Engineer: How does a nanobody grip a stretch of β-sheet where hydrophobic side chains lie among serines, glutamines and lysines? That is the problem on this YceI-like lipid/polyisoprenoid-binding protein from Bacteroidota.

The target sequence is: MNNEKIFKSMKKKFYILIIFAFTSNVAISQMYKANSGMVRFFSEATIENIEATSKRVSSILNTKTKQIVFQIPITGFDFDKDLMKEHFNENYLESEKYPKGTFSGKIIEDIDYTEDGKYTATAKGTLKIHGIEKERTIKGTITIKDGVISLLGKFYVVLQDHKVKIPKILFSNIAEKVEVTIKVTYKPYVKK

The starting nanobody is: QVQLQESGGGLVMTGGSLRLSCAVSGRTSSIFAMAWFRQAPGKEREFVSGMILAYGVPYSADSVKDRFTISRDKTKNTVYLQMNSLKPEDTAVYYCAADTRYSLDDIDEEQRFAYWGQGTQVTVSS

Structure prediction before any mutation:
């Protein structure tokens, strides 16, 4: 009997047991909070494209109730031009009066958050922009990798639905809707 | 402006259940979130369970998430904490708290909440 082969085999099995024990202790939390996030909107316009990005993203995901919530401060959007930022906040979105865009809804799919993979996530809920609520069904993707939950959503917002008036010199007819991209990485809700 | 009154505390055996109630009066329409905290003798007050009333989203500390359930009755302006499978470690004074700030930040932190009830005693015996 080759003692060296037996000894190496025992080390391999012990190492595998330790790794499996560590991975089997990864518990899913009920509540998740955005660890990092990005929201971008883009609209093609006749004179110049309108694009803004914010990293000020608040979100909660409850994996038991399937509820998902976003709060996005309007003043958190960065523009290339200061005048566009001023008009966006003062004239278009009226951010002093309506400080946040929000979404509150439920994910339709039953996602196993303990299993790595890429899953379709369809959120049905209320989108509130400029103080105006609209029911939306928004498709996106939830990716789980090494226990990390991330979300990607891309959808259109029709500005007239939310009573947002932008001078037509800035938008073509096809640019009357804006494309919104949202990315979030979640972390467990950890009690301090 | 906002007043909170807890009820439903008492003595219960290990493994038993209790339902706590928090009745809300005053400017109830301004409340964004409500939460239950508890304080055991000689310990700091700790978060138990909460609800973001604006969105109807419950949330709980991991230590109680499988045993405690928070709910709301809008018609009675009342928030409930259903406590099941009670353990001696759950013995504490339970406080209801409320806040009006429109933010998802720090919703499990004691300092977030501006309004507090007087507390109700829960005692779990063997």
């Amino acid at each position: 009997m080759n003692n060296e082969k037996i000894f190496k085999s025992m080390k391999k099995k012990f190492y595998i047991l330790i790794i499996f024990a560590f991975t089997s202790n990864v518990a899913i939390s009920q509540m998740y909070k955005a660890n990092s996030g990005m929201v971008r909107f883009f609209s093609e316009a006749t004179i110049e494209n309108i694009e803004a990005t914010s990293k000020r993203v608040s979100s909660i995901l409850n994996t038991k109730t399937k509820q998902i919530v976003f709060q996005i401060p309007i003043t958190g959007f960065d523009f290339d031009k200061d005048l566009m930022k001023e008009h966006f906040n003062e004239n278009y979105l009226e951010s002093e009066k309506y400080p946040k865009g929000t979404f509150s809804g439920k994910i339709i799919e039953d996602i196993d958050y303990t299993e790595d993979g890429k899953y379709t996530a369809t959120a049905k809920g209320t989108l509130k922009i400029h103080g105006i609520e609209k029911e939306r069904t928004i498709k996106g993707t939830i990716t789980i990798k090494d226990g990390v939950i991330s979300l990607l959503g891309k959808f259109y917002v029709v500005l007239q639905d939310h009573k947002v008036k932008i001078p037509k010199i800035l938008f073509s007819n096809i640019a009357e809707k804006v494309e919104v991209t949202i990315k979030v990485t979640y972390k467990p809700y950890v009690k301090k | 402006q906002v007043q909170l009154q807890e009820s439903g505390g008492g003595l219960v055996m290990t493994g038993g259940s209790l339902r706590l109630s928090c009745a809300v009066s005053g400017r109830t329409s301004s409340i964004f979130a409500m939460a239950w905290f508890r304080q055991a003798p000689g310990k700091e007050r700790e978060f138990v369970s909460g609800m973001i009333l604006a969105y109807g989203v419950p949330y709980s500390a991991d230590s109680v998430k499988d045993r405690f359930t928070i709910s709301r009755d809008k018609t009675k302006n009342t928030v409930y904490l259903q406590m099941n499978s009670l353990k001696p470690e759950d013995t504490a004074v339970y406080y209801c708290a409320a806040d009006t700030r429109y933010s998802l930040d720090d919703i499990d932190e004691e300092q977030r909440f501006a309004y507090w009830g007087q507390g109700t005693q829960v005692t779990v015996s063997s």

Analyst: It has to cover the greasy patches while satisfying their polar neighbours, here mainly with CDR2 and CDR3. All structures and outcomes we discuss are computed, not measured. Numbering runs sequentially along each chain, without an antibody scheme.

Engineer: Take P58T, in the binder's CDR2. Is that variant predicted to hold on as well as the start?

Analyst: No, it holds less well. Threonine keeps proline's backbone hydrogen bond to target N62 but loses the packing against T65, which may account for the cost.

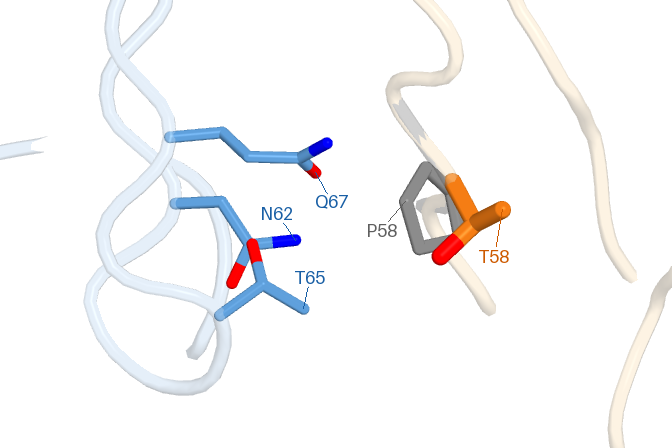
P58T beside target N62, T65 and Q67, with the old side chain gray, the new one orange and target residues blue. Here and below, any dashes link polar atoms that lie close in one sampled model; the text follows the consensus of the predictions, so the two can differ.

Engineer: Is predicted binding worse or better with R101S in CDR3?

Analyst: Far worse, with no reliable docking pose. The arginine has no lasting contact with the target, so contacts don't explain this. It might support the loop's shape.

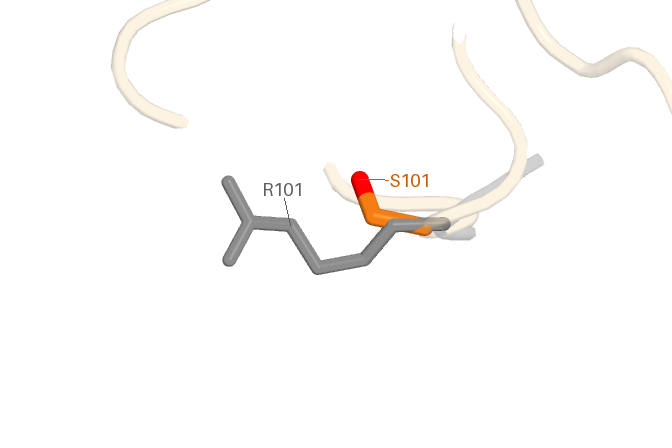
R101S, with no target residue near enough to draw.

Engineer: True or false: D105L, also in CDR3, would outperform the running best.

Analyst: False, it is predicted to fall far short. Aspartate only grazes target S58, and leucine only grazes S58 and Y189. I infer that the change gives up a useful charge without burying the new hydrophobic group.

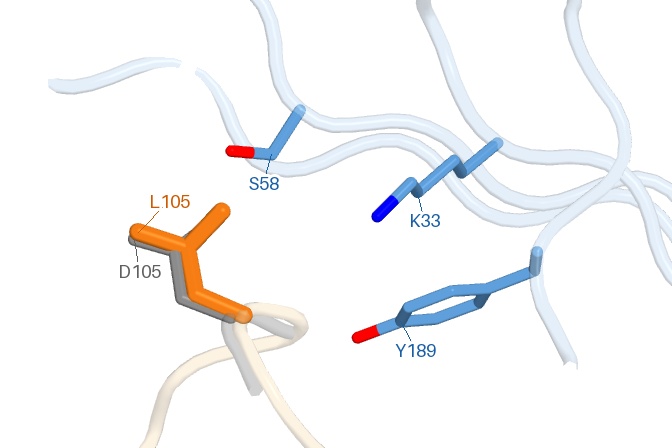
D105L with target K33, S58 and Y189.

Engineer: Does the modelled grip hold up with Y55E in CDR2?

Analyst: No, it is much weaker. Tyrosine lies against target V69 and S104 and hydrogen-bonds to Q71, whereas the glutamate variant finds no convincing pose. A carboxylate is probably a poor substitute for a ring covering valine.

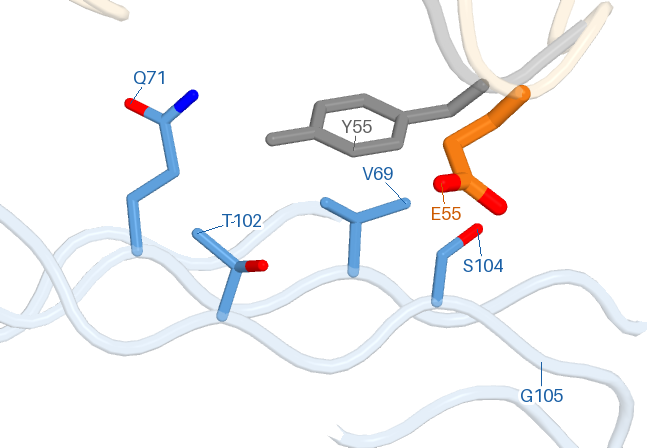
Y55E overlaid on the earlier design's pose, with target V69, Q71, T102, S104 and G105.

Engineer: Worse or better with S103K in CDR3?

Analyst: Far worse in the prediction, and the pose becomes uncertain. Serine just brushes target Q71 and K100. A long, positive side chain may crowd that spot or repel K100.

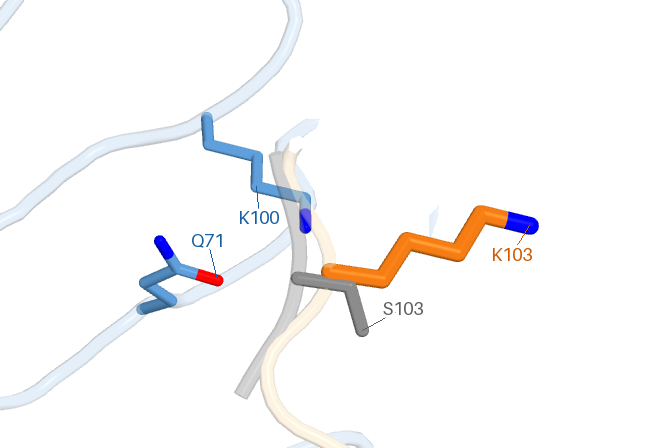
S103K overlaid on the earlier design's pose, with target Q71 and K100.

Engineer: True or false: I107L, further along CDR3, would beat the running best.

Analyst: True, it is predicted to win. Both isomers pack against target Y189, but leucine adds a backbone hydrogen bond to it. Moving the branch away from the backbone may let the loop settle closer. I107L is carried forward.

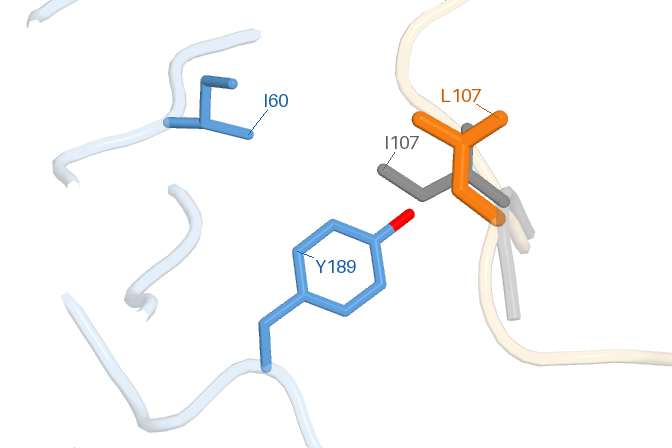
I107L with target I60 and Y189.

Engineer: Is Y55S/L104Y, changing both loops, expected to hold on as well?

Analyst: No, far less well, and it has no dependable pose. Binder L104 normally nestles among target S58, S59, I60, V69 and Q71, where tyrosine could be too bulky. But the Y55 ring goes too, so this variant cannot apportion the blame.

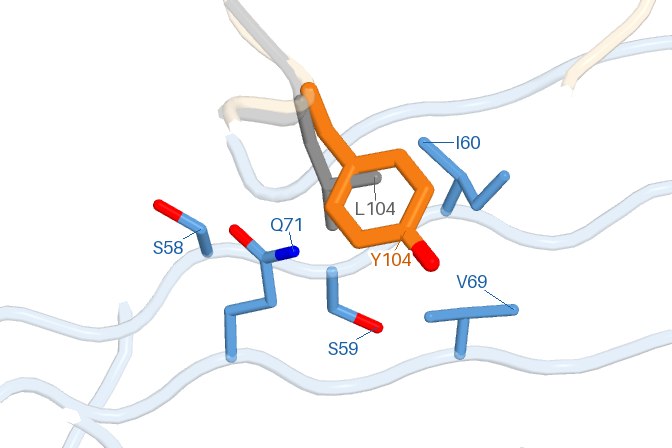
L104Y from the paired variant, overlaid on the earlier design's pose, with target S58, S59, I60, V69 and Q71.

Engineer: Is computed binding worse or better with V57T in CDR2?

Analyst: Much worse. Valine rests on target I60 and Q67, while the threonine variant cannot be placed with confidence. The two residues are nearly the same shape, which suggests that a hydroxyl is unwelcome where a methyl was.

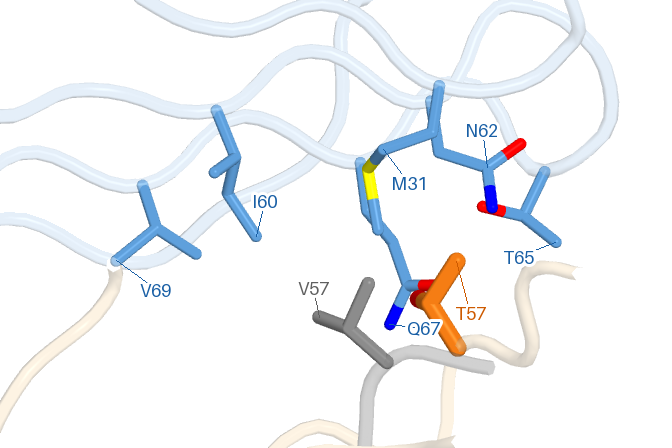
V57T overlaid on the earlier design's pose, with target M31, I60, N62, T65, Q67 and V69.

Engineer: True or false: V57F would outperform the running best.

Analyst: True, by the prediction. Phenylalanine keeps valine's contacts with target I60 and Q67 and also reaches M31, L61, N62 and V69. The ring seems to cover a largely hydrophobic patch that valine only partly occupies. V57F joins I107L in the running best.

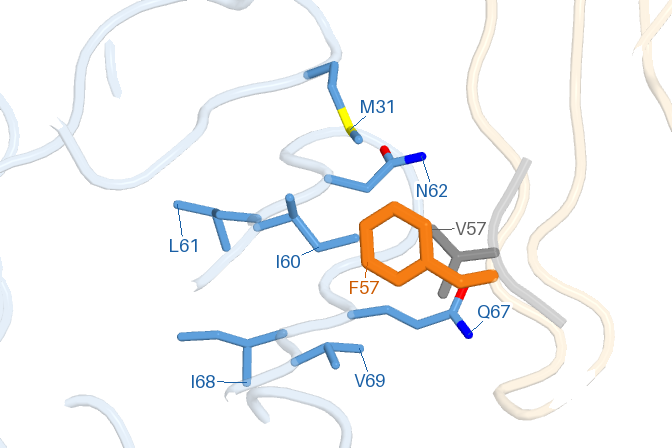
V57F with target M31, I60, L61, N62, Q67, I68 and V69.

Engineer: Does P58S keep the predicted hold?

Analyst: Yes, about equally. The backbone bond to target N62 stays, another forms to Q67, and binder D66 gains a salt bridge with target K64, all without net benefit. By now proline no longer leans on T65, so there may be less to lose than with P58T. Proline stays.

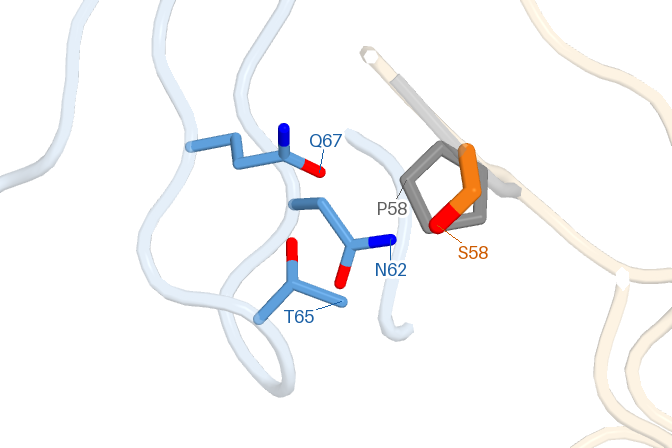
P58S with target N62, T65 and Q67.

Engineer: Worse or better with Y55S alone?

Analyst: Far worse, as modelled, with no trustworthy pose. Serine has a hydroxyl, but presumably lacks the reach to bond with target Q71 or cover V69 and S104. So this change is damaging even without L104Y.

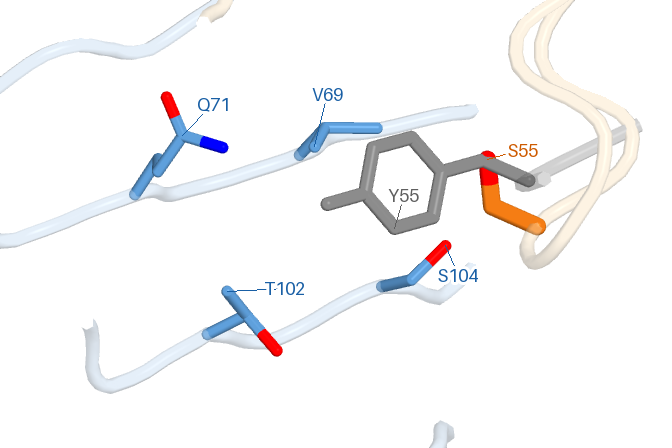
Y55S with target V69, Q71, T102 and S104.

Engineer: True or false: G56N/Y102D, in CDR2 and CDR3, would beat the running best.

Analyst: True, it is expected to bind better. N56 keeps glycine's backbone bond to target Q67. D102 keeps the backbone bond to target K100, trades tyrosine's packing on that lysine for a salt bridge, and hydrogen-bonds to Q71. Charge pairing is a plausible explanation, but neither change is tested alone. Both are carried forward.

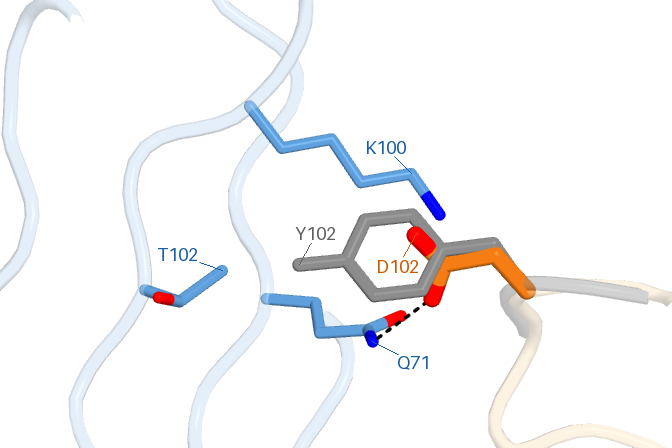
Y102D from the paired variant, with target Q71, K100 and T102.

Engineer: Does the L104Q variant still hold on as well?

Analyst: No, its predicted hold is far weaker. Glutamine hydrogen-bonds to target S58, still meets I60 and Q71, and keeps the backbone bond to Y189, but loses the packing on S59 and V69. The new bond apparently cannot repay the lost hydrophobic fit.

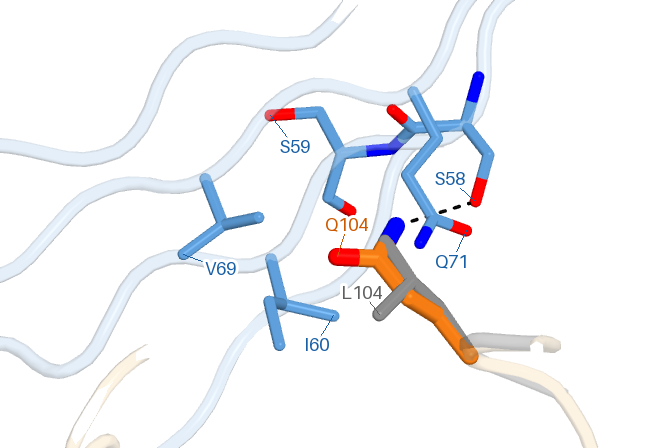
L104Q with target S58, S59, I60, V69 and Q71.

Engineer: Is predicted binding worse or better with I31V in CDR1?

Analyst: Neither, it is essentially unchanged. Neither residue makes sustained contact with the target, so trimming a carbon seems to matter little. Isoleucine stays.

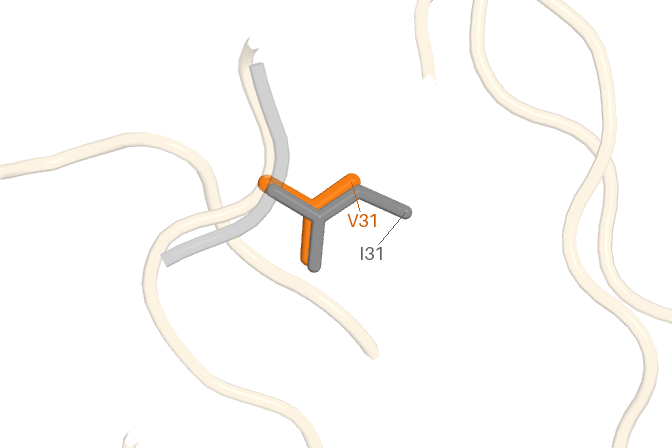
I31V, with no target residue near enough to draw.

Engineer: True or false: L107F would outperform the running best.

Analyst: False, it is predicted to underperform. Phenylalanine retains the packing and backbone bond with target Y189, but binder D62, in the framework, loses its hydrogen bond to the backbone of target Q30. The larger ring may shift how the nanobody sits.

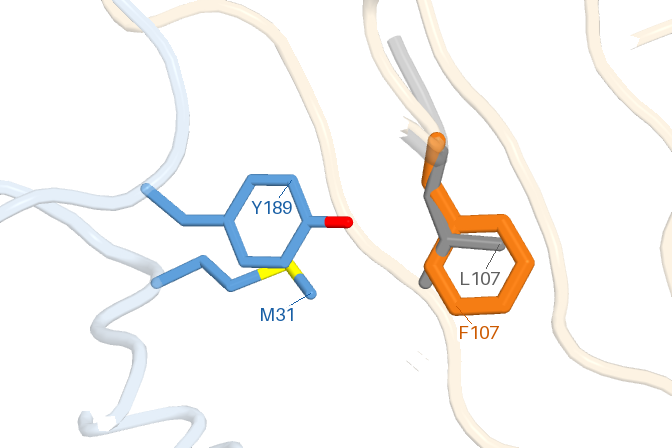
L107F with target M31 and Y189.

Engineer: Does the modelled grip hold up with F57A?

Analyst: No, it is far weaker. The ring's packing on target M31, I60, N62, Q67 and V69 shrinks to a faint touch on Q67. Together with the threonine and valine results, that points to a need for hydrophobic bulk.

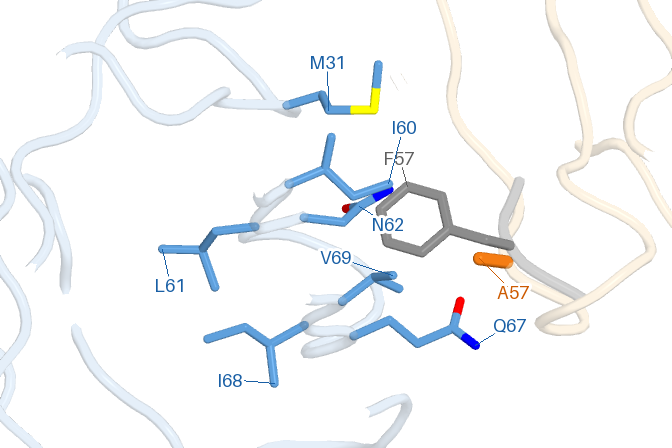
F57A with target M31, I60, L61, N62, Q67, I68 and V69.

Engineer: Worse or better with Y59F in CDR2?

Analyst: Neither, they are about level in the prediction. Both rings lie against target M31, so the hydroxyl appears dispensable. The running best keeps tyrosine.

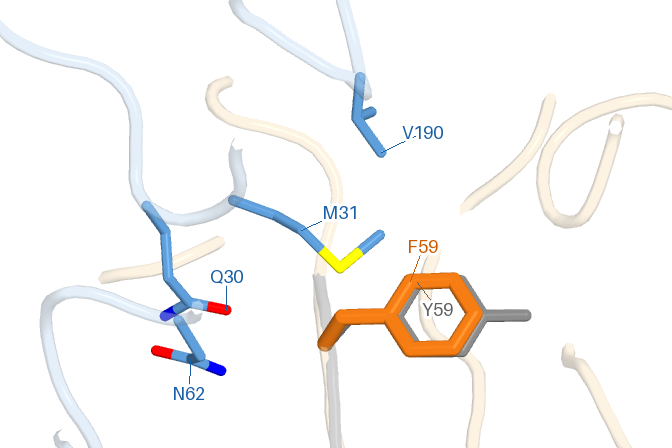
Y59F with target Q30, M31, N62 and V190.

Engineer: True or false: L104S would beat the running best.

Analyst: False, it is predicted to trail far behind. The backbone bond to target Y189 survives, but all the packing on S58, S59, I60, V69 and Q71 disappears. As with glutamine, a polar side chain seems unable to replace leucine's fit.

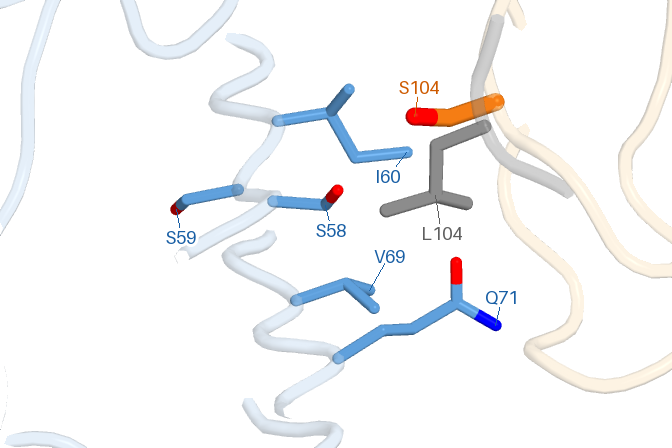
L104S with target S58, S59, I60, V69 and Q71.

Engineer: Which design is best overall?

Analyst: The one carrying G56N/V57F/Y102D/I107L. It is predicted to bind far better than the start, with a confidently modelled interface.

Its sequence is: QVQLQESGGGLVMTGGSLRLSCAVSGRTSSIFAMAWFRQAPGKEREFVSGMILAYNFPYSADSVKDRFTISRDKTKNTVYLQMNSLKPEDTAVYYCAADTRDSLDDLDEEQRFAYWGQGTQVTVSS

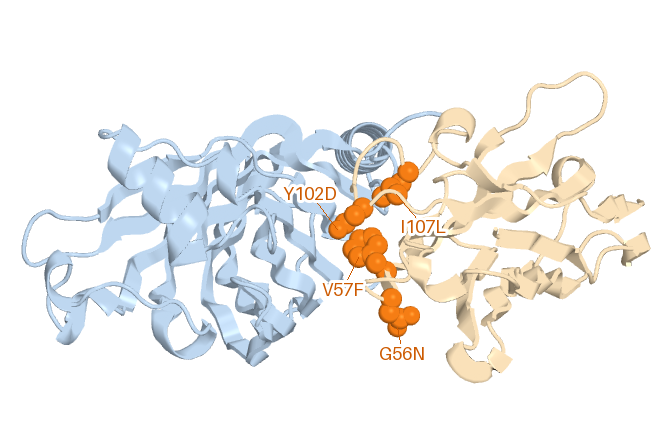
The final complex, with the target pale blue, the binder pale orange and side chains that differ from the start as orange spheres.

Engineer: So what does this target want from a binder?

Analyst: The predictions favor a hydrophobic centre over target I60 and V69, built from binder Y55, F57 and L104: a ring that can hydrogen-bond, a large nonpolar ring and an aliphatic side chain. Beside these, they favor leucine over isoleucine or phenylalanine at binder 107, against target Y189, and accept either tyrosine or phenylalanine at 59, against target M31.

Around the edge, binder D102, D105 and E109 pair with target K100, K33 and K191, although D102's benefit is only seen together with N56. Backbone hydrogen bonds to target N62, Q67 and Y189, and framework contacts with I28, S29 and Q30, complete the modelled interface.

The predictions argue against small or polar replacements at binder 55, 57 and 104, threonine at 58, lysine at 103 and leucine at 105. They also favor keeping R101, even though it makes no steady contact with the target.